# A nanobody against a DUF3601 domain-containing protein

The target was a DUF3601 domain-containing protein from Bacteroidota, possibly a single domain of it. The binder was a nanobody (VHH) of 124 residues. All structures and changes in binding described here were predicted by computation, not measured.

Target sequence: MGDINNLKNGKRYQVIRSFVDYDYITHHIGETWIFNKTAFLPYEDGLTLHVIENGHDQIYRFQWREEEQAGIIRDFEDYVAELTNELP

Starting nanobody: EVQLVESGGGLVQPGGSLRLSCAASGRTSSTVVMGWYRQAPGKGRELVAGILVVDGLTGYADSVKGRFTISRDNAKNTLYLQMNSLRPEDTAVYYCAFFLRVPGSSSKILYAYWGQGTLVTVSS

Predicted starting complex, target first:
């Protein structure tokens, strides 16, 4: 499956389909960042996405539940695409 | 293989409007996403608005939602940004970008083409 764990450390990704994270932040088509890692928080079924955005570490929160972000997590490759070249 | 040329920037009073254009030439048929980005002095480049080619869905940064409108013409070779109710914090160099699918790959791998940028200054 194309879930969030298939992303590669150090590669840049672009959002190609909008989604809303657990903090109600909308990630719009065109957003880019460098993927670092994910971390699973088993007590609360939480998943954090760690990226470098505009030179700064950013953490976006997801909840691995069907009424929350489980669908986005599971099919994450429908929401982001790898960029092969550097930003200017 | 793709060239992007922005135009329409300039000096405008707060509350004013500008329309940016991005003329594309070259092989654009594999474009997946088009977008406008901006960079203020000393800051990183940030998304302003994006459009997904396959279905025309748009997204806007929260700071511009309701004031800016991204659009494209029927030929799909020109991208526009209508900027209304401009504020001093909108001052930046604005760039257009086309993100094309890499040949032989799925839509999961893209290559970005960028324009030269056009300066927008909103005087305080």

Numbering is sequential along each chain and follows no antibody scheme. The site on the target combined strand residues, including Gln14 and Ala81 to Leu83, with loops around Ile16, Ile29 and Thr84 to Pro88. In the starting model, the nanobody's CDR3 paired backbone to backbone with target Glu82 and Thr84, while CDR1, CDR2 and part of the framework covered the stretch from His28 to Glu31.

## CDR3 along the target's C-terminal stretch

The first variant carried K108M and Y111K in CDR3 and outperformed the starting design in silico. Binder Lys108 had formed a salt bridge with target Glu77; methionine packed against Ala81 instead and kept the backbone hydrogen bond to Glu82. Binder Lys111 only grazed Asn85, on which the tyrosine had rested, and Ile109 gained contact with target Thr84. Nonpolar packing may have been worth more than the salt bridge, though neither mutation was tested alone. Both were carried forward.

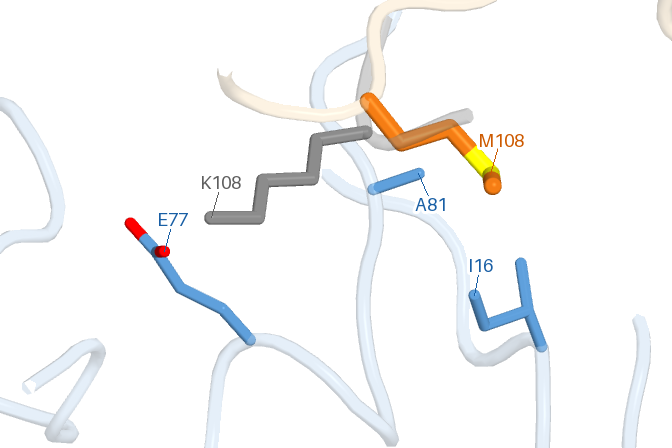
K108M near target Ile16, Glu77 and Ala81, with the old side chain in gray, the new one in orange and target residues in blue. Here and below, any dashes link polar atoms that lie close in one sampled model; the text follows the consensus of the predictions, so the two can differ.

With I109S and K111I, predicted affinity was lower than for the best design so far. Binder Ile109 had lain against target Glu82 and Thr84, which the small serine scarcely reached. Ile111 added packing on target Asn85, apparently too little to compensate, and the pair was dropped.

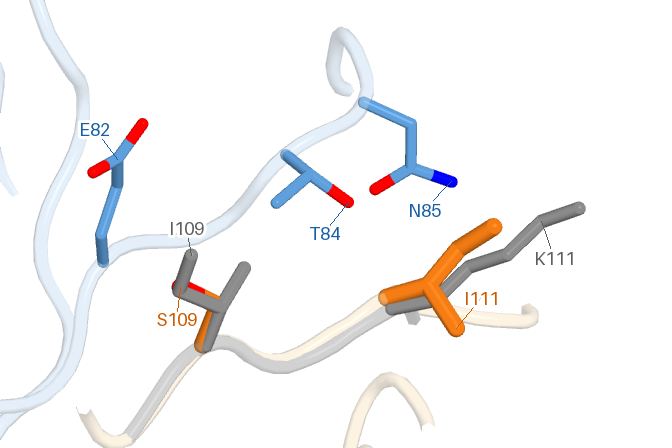
I109S and K111I beside target Glu82, Thr84 and Asn85.

## CDR2 and the loops around target Ile16 and Ile29

D55E in CDR2 was predicted to be beneficial and was retained. Both aspartate and glutamate formed a salt bridge with target Arg17, so the contacts did not explain the gain.

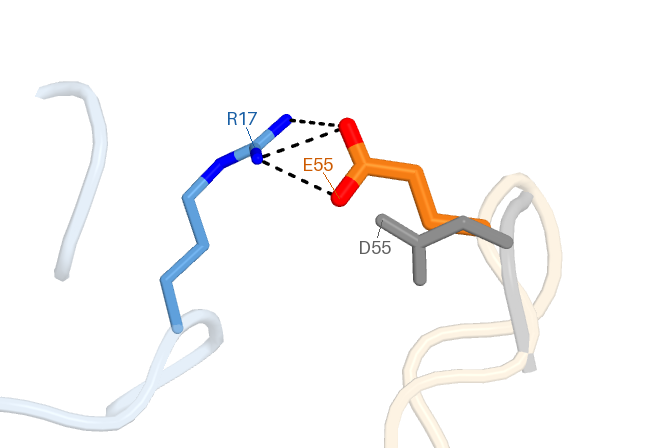
D55E next to target Arg17.

L52K and L57E in CDR2, together with A112G in CDR3, improved the modelled interface. Binder Lys52 packed on target Ile16 as leucine had, and its amine added a hydrogen bond to that residue's backbone. Glu57 hydrogen-bonded to the side chain and backbone of target Ser18 and settled against Ile29, which leucine had only brushed. Gly112 preserved the backbone bond to target Asn85. The new polar contacts may have outweighed the loss of Glu55's salt bridge and some framework packing. All three mutations were kept.

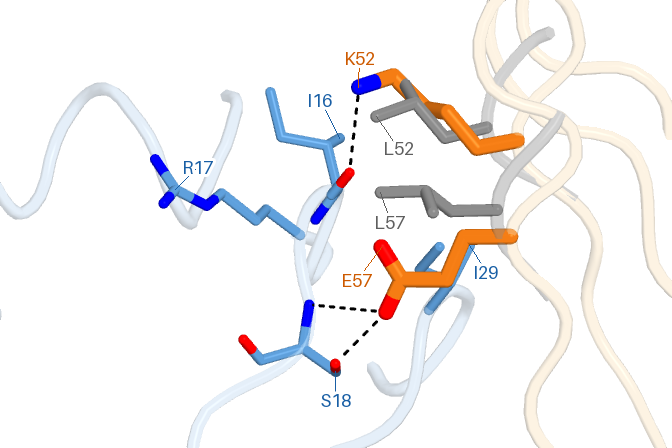
L52K and L57E with target Ile16, Arg17, Ser18 and Ile29.

The variant with K52I and V102L underperformed in silico and was discarded. Binder Ile52 packed on target Ile16 and Ile29 but could not make the lysine's hydrogen bond, while Leu102 in CDR3 moved into contact with target Thr84. Extra hydrophobic contact seemed a poor exchange for that bond, although either mutation could have been responsible.

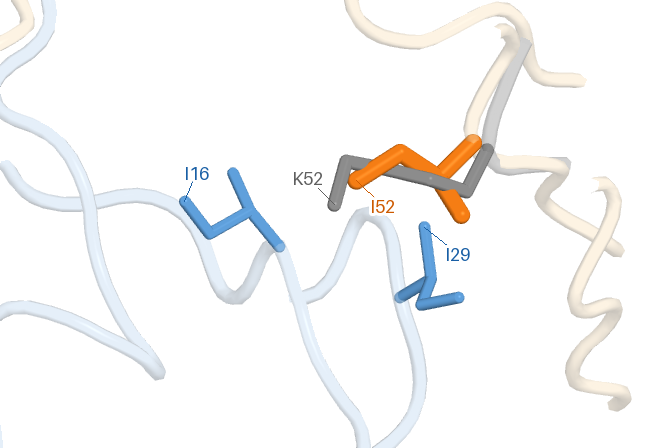
K52I beside target Ile16 and Ile29.

G50F and G59A, both in CDR2, were predicted to be strongly deleterious and were rejected. The binder's glycines had lain at the fringe of target Ile29 and His28, respectively, and the variant could not be placed reliably on the target. There may have been little room for side chains at one or both positions.

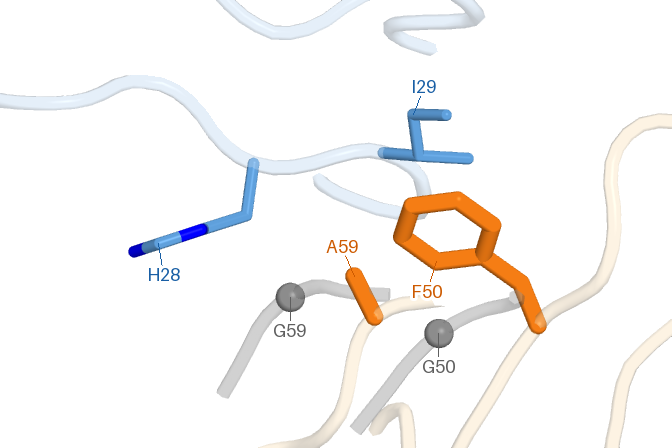
G50F and G59A near target His28 and Ile29.

## CDR2 and CDR3 across the site

Predicted affinity was higher with V54E in CDR2 and I109H in CDR3, and this variant became the best design so far. Binder position 54 had no stable target contact before or after. His109 kept the isoleucine's packing on target Glu82 and Thr84 and added a hydrogen bond to Glu82. An imidazole can both pack and donate to a carboxylate, making it the likelier, though unproven, source of the gain.

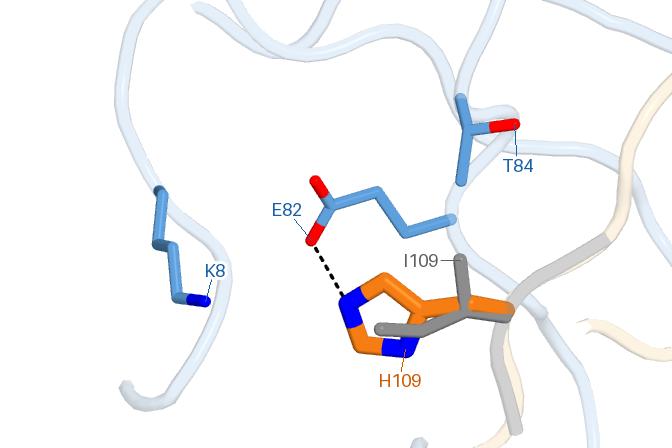
I109H with target Lys8, Glu82 and Thr84.

Combining I51F and E57Y in CDR2 with S107H in CDR3 made the modelled interface deteriorate sharply. The nanobody shifted, and none of the new residues held a steady contact with the target. Binder position 57 lost its bonds to target Ser18, and both Lys52 and Val33 lost contact with target Ile16. The added bulk may have been incompatible with the earlier pose. None of these mutations was kept.

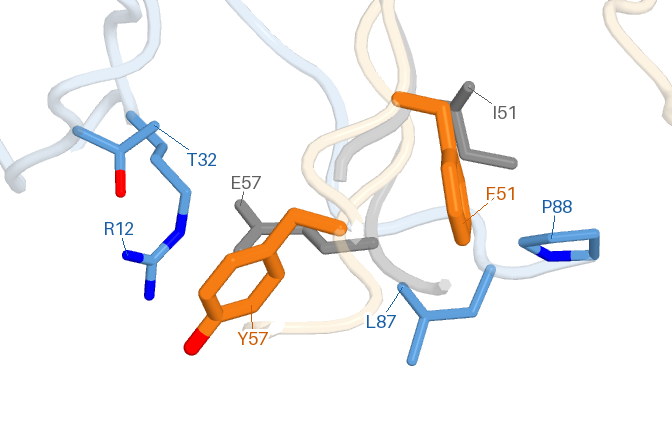
E57Y and I51F, with the earlier binder laid onto the variant's pose and target Arg12, Thr32, Leu87 and Pro88 drawn.

I51W in CDR2, with F99V and L110N in CDR3, underperformed by a wide margin in silico and was set aside. No trustworthy pose emerged. Binder Phe99 had packed on target Gln14 and Leu83, and Leu110 on Ala81 and Leu83, so shrinking one and making the other polar plausibly undermined a shared hydrophobic patch. Tryptophan at 51, where isoleucine had hardly touched the target, may also have contributed.

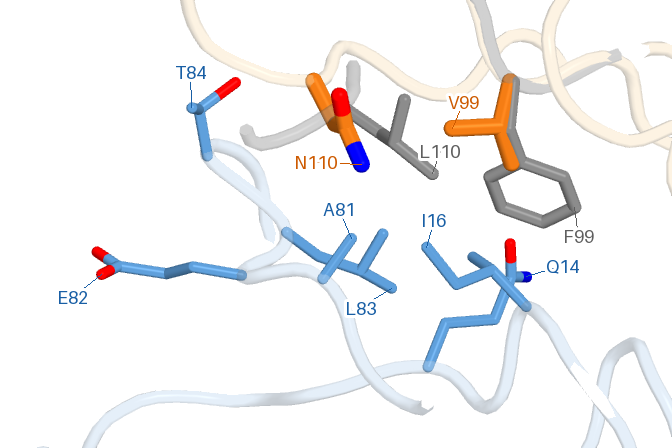
L110N and F99V, with the variant laid onto the earlier design's pose beside target Gln14, Ile16 and Ala81 to Thr84.

G112P, near the end of CDR3, was predicted to be deleterious and was not retained. The glycine's backbone had hydrogen-bonded to target Asn85, whereas proline, which has no amide hydrogen and restricts the chain, made no such bond. Binder Arg45, His109 and Trp114 also lost packing on target Pro88, Thr84 and Leu87, respectively, suggesting that the whole stretch had loosened.

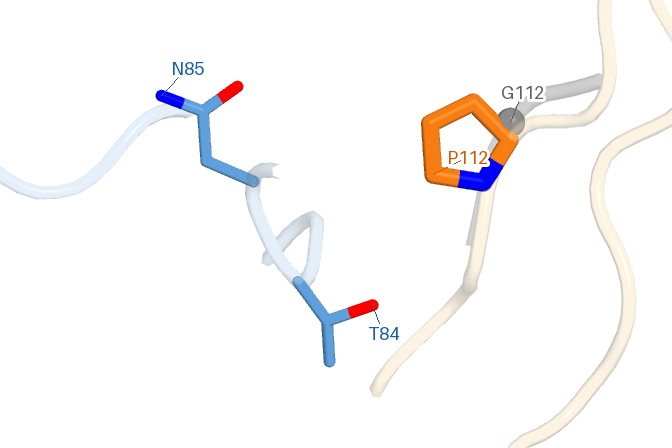
G112P beside target Thr84 and Asn85.

E57L with K111H was predicted to be about neutral, leaving the best design so far unchanged. Restoring leucine at binder position 57 removed the hydrogen bonds to target Ser18, and Lys52 lost its bond to target Ile16. Meanwhile, binder His111 bonded to target Thr84 and Asn85, which lysine had barely reached. Either these changes offset each other or neither mattered much.

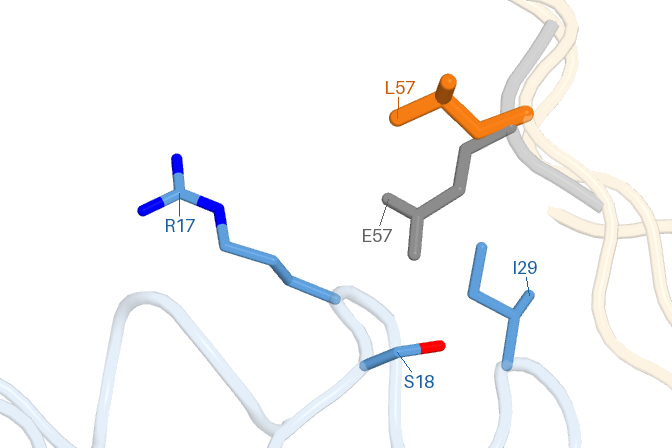
E57L near target Arg17, Ser18 and Ile29.

With E57W alone, predicted affinity was far lower, and the glutamate stayed. The tryptophan found no steady partner in place of target Ser18 and Ile29, the pose moved, and binder Lys52 lost its hydrogen bond to target Ile16. Since leucine had been tolerated here and tyrosine had also accompanied a shift, aromatic bulk was a likelier cause than the missing bonds to Ser18.

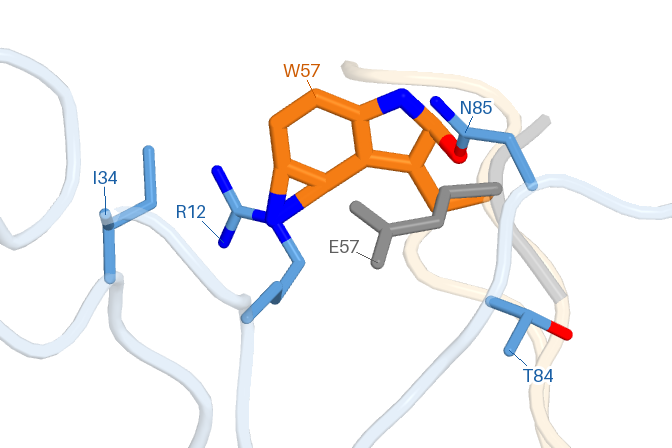
E57W, with the earlier binder laid onto the variant's pose and target Arg12, Ile34, Thr84 and Asn85 drawn.

The variant combining G50N, G59L and V102I greatly underperformed in silico and was abandoned. All three binder positions had made only marginal contact, yet the complex could no longer be modelled with confidence. Replacing the same glycines had given this result before, which pointed to them more than to the conservative change at 102.

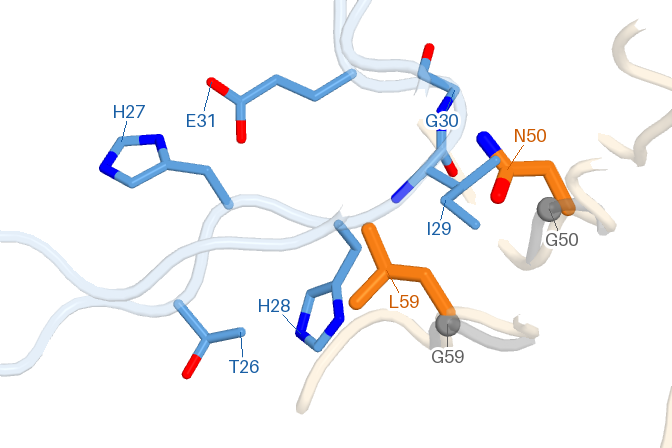
G59L and G50N, with the variant laid onto the earlier design's pose beside target Thr26 to Glu31.

## CDR3 around target Leu83 to Leu87

G112H was predicted to be highly deleterious, so glycine remained. The binder's histidine kept the backbone bond to target Asn85, bonded further to that residue and packed on Leu83 and Leu87, while binder Arg45 lost target Pro88. These mostly richer contacts did not account for the result. Since alanine and glycine had both been accommodated, strain from a larger side chain was one possibility.

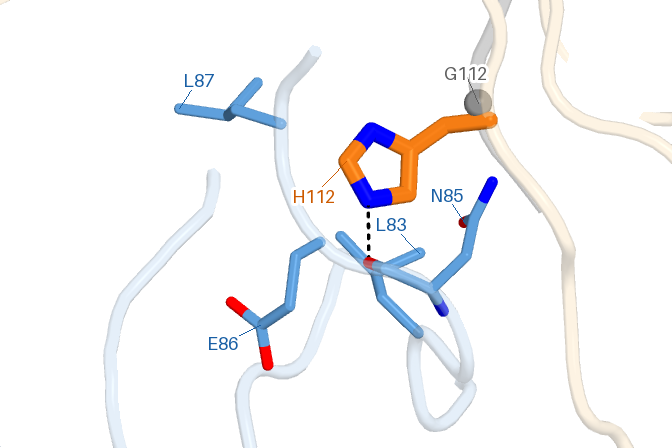
G112H among target Leu83, Asn85, Glu86 and Leu87.

F99M, S107L and L110I together made the modelled interface deteriorate and were not adopted. Binder Met99 still met target Gln14 but no longer Leu83. Ile110 preserved the leucine's contacts and also reached Gln14, and Leu107 gained packing on target Tyr13, Glu77 and Val80. These additions apparently failed to make up for the lost contact with Leu83 and for binder Val33 and Arg45 parting from target Gln14 and Pro88.

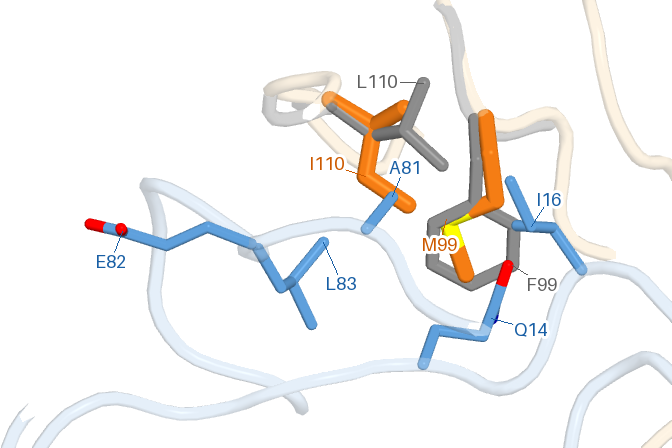
L110I and F99M with target Gln14, Ile16 and Ala81 to Leu83.

Predicted affinity was lower with V102T and H109N, and both were dropped. Binder position 102 remained at the margin of target Thr84. Asn109 still packed on Thr84 but lost the histidine's packing and hydrogen bond with Glu82. As with serine earlier, a smaller residue at 109 seemed unable to span both target residues.

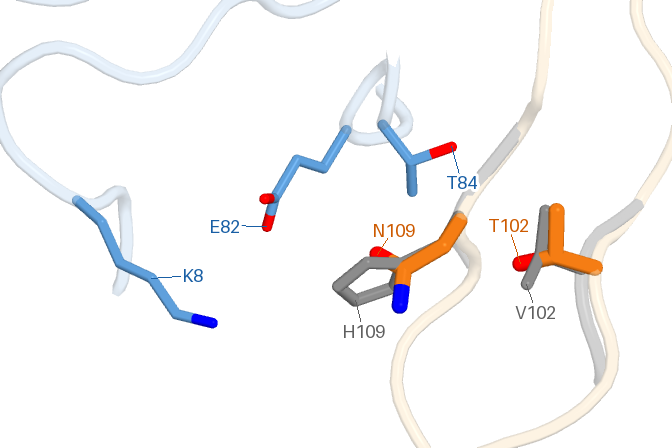
H109N and V102T near target Lys8, Glu82 and Thr84.

F99W underperformed in silico, so phenylalanine was kept. The larger ring maintained packing on target Gln14 and Leu83 and extended to Leu87, but the hydrogen bond from binder framework Tyr37 to target Gln14 disappeared. The indole may have gained surface by crowding a useful neighboring interaction.

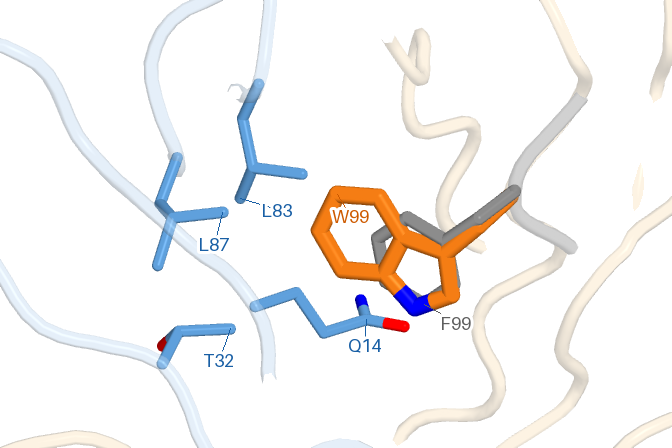
F99W with target Gln14, Thr32, Leu83 and Leu87.

K111H on its own left predicted affinity essentially unchanged and was not carried forward. The binder's histidine again hydrogen-bonded to target Thr84 and Asn85 and packed on Asn85, to no evident benefit. This implied that E57L had also been roughly neutral in the earlier pairing, and that the bonds to Ser18 were dispensable.

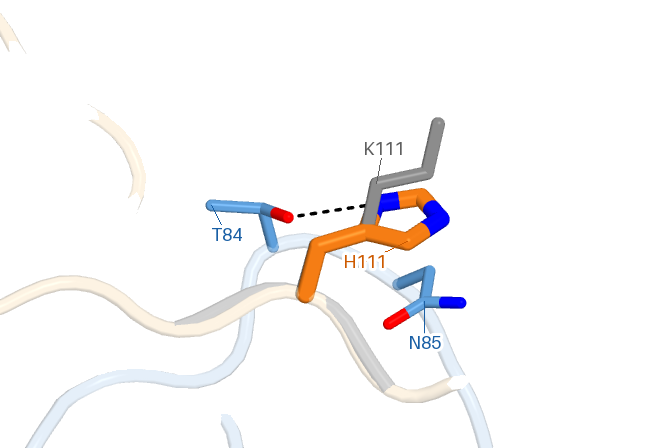
K111H beside target Thr84 and Asn85.

## CDR1 against target Gln14, Ile16 and Ile29

V33P in CDR1 caused a large deterioration of the modelled interface and was rejected. Binder Val33 had nestled against target Gln14, Ile16 and Ile29, whereas proline only skimmed them. The branched side chain probably filled this largely nonpolar patch better, and proline may also have distorted the backbone.

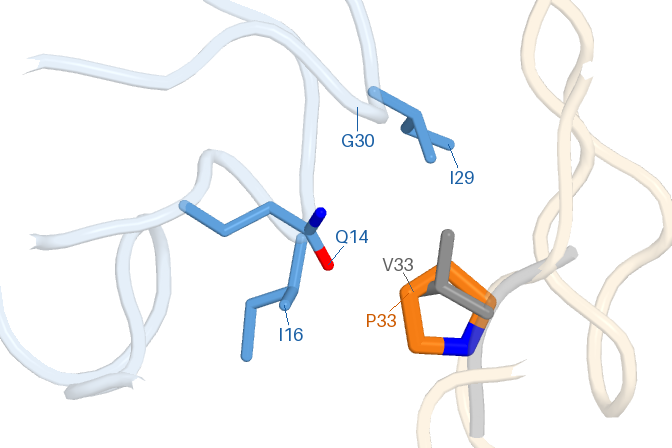
V33P with target Gln14, Ile16, Ile29 and Gly30.

## The whole interface

The best design overall carried L52K, V54E, D55E, L57E, K108M, I109H, Y111K and A112G. It far outperformed the starting nanobody in silico, and its interface was modelled with confidence.

Final nanobody: EVQLVESGGGLVQPGGSLRLSCAASGRTSSTVVMGWYRQAPGKGRELVAGIKVEEGETGYADSVKGRFTISRDNAKNTLYLQMNSLRPEDTAVYYCAFFLRVPGSSSMHLKGYWGQGTLVTVSS

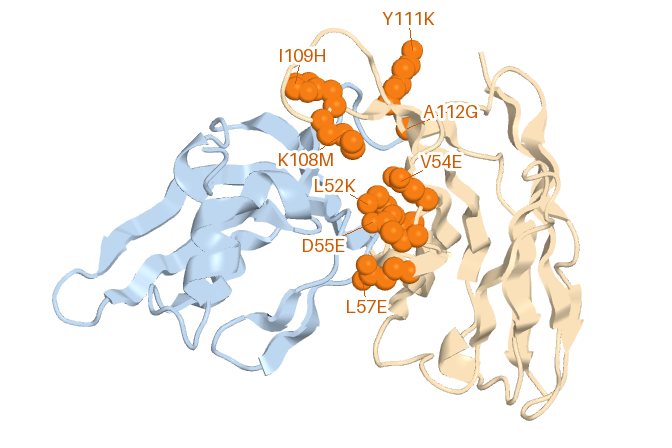
The final complex, with the target in pale blue, the binder in pale orange and side chains that differ from the start as orange spheres.

The predictions favored a CDR3 whose backbone paired with target Glu82 and Thr84 through binder positions 108 and 110, and bonded to Asn85 through a small, non-proline residue at 112. They favored close-fitting nonpolar side chains: Val33 on target Gln14, Ile16 and Ile29, Phe99 and Leu110 around target Leu83, and Met108 on target Ala81. Residues that both packed and hydrogen-bonded suited binder positions 52 (lysine, at target Ile16) and 109 (histidine, at target Glu82), although that evidence came from combined mutations. Framework Tyr37, Arg45, Leu47, Tyr60 and Trp114 completed the interface.

The models argued against replacing the binder's Gly50 and Gly59 together, and against aromatics at 57, proline at 33, proline or histidine at 112, tryptophan at 99 and small residues at 109. Positions 57 and 111 tolerated some exchange, and additional contacts did not by themselves raise predicted affinity.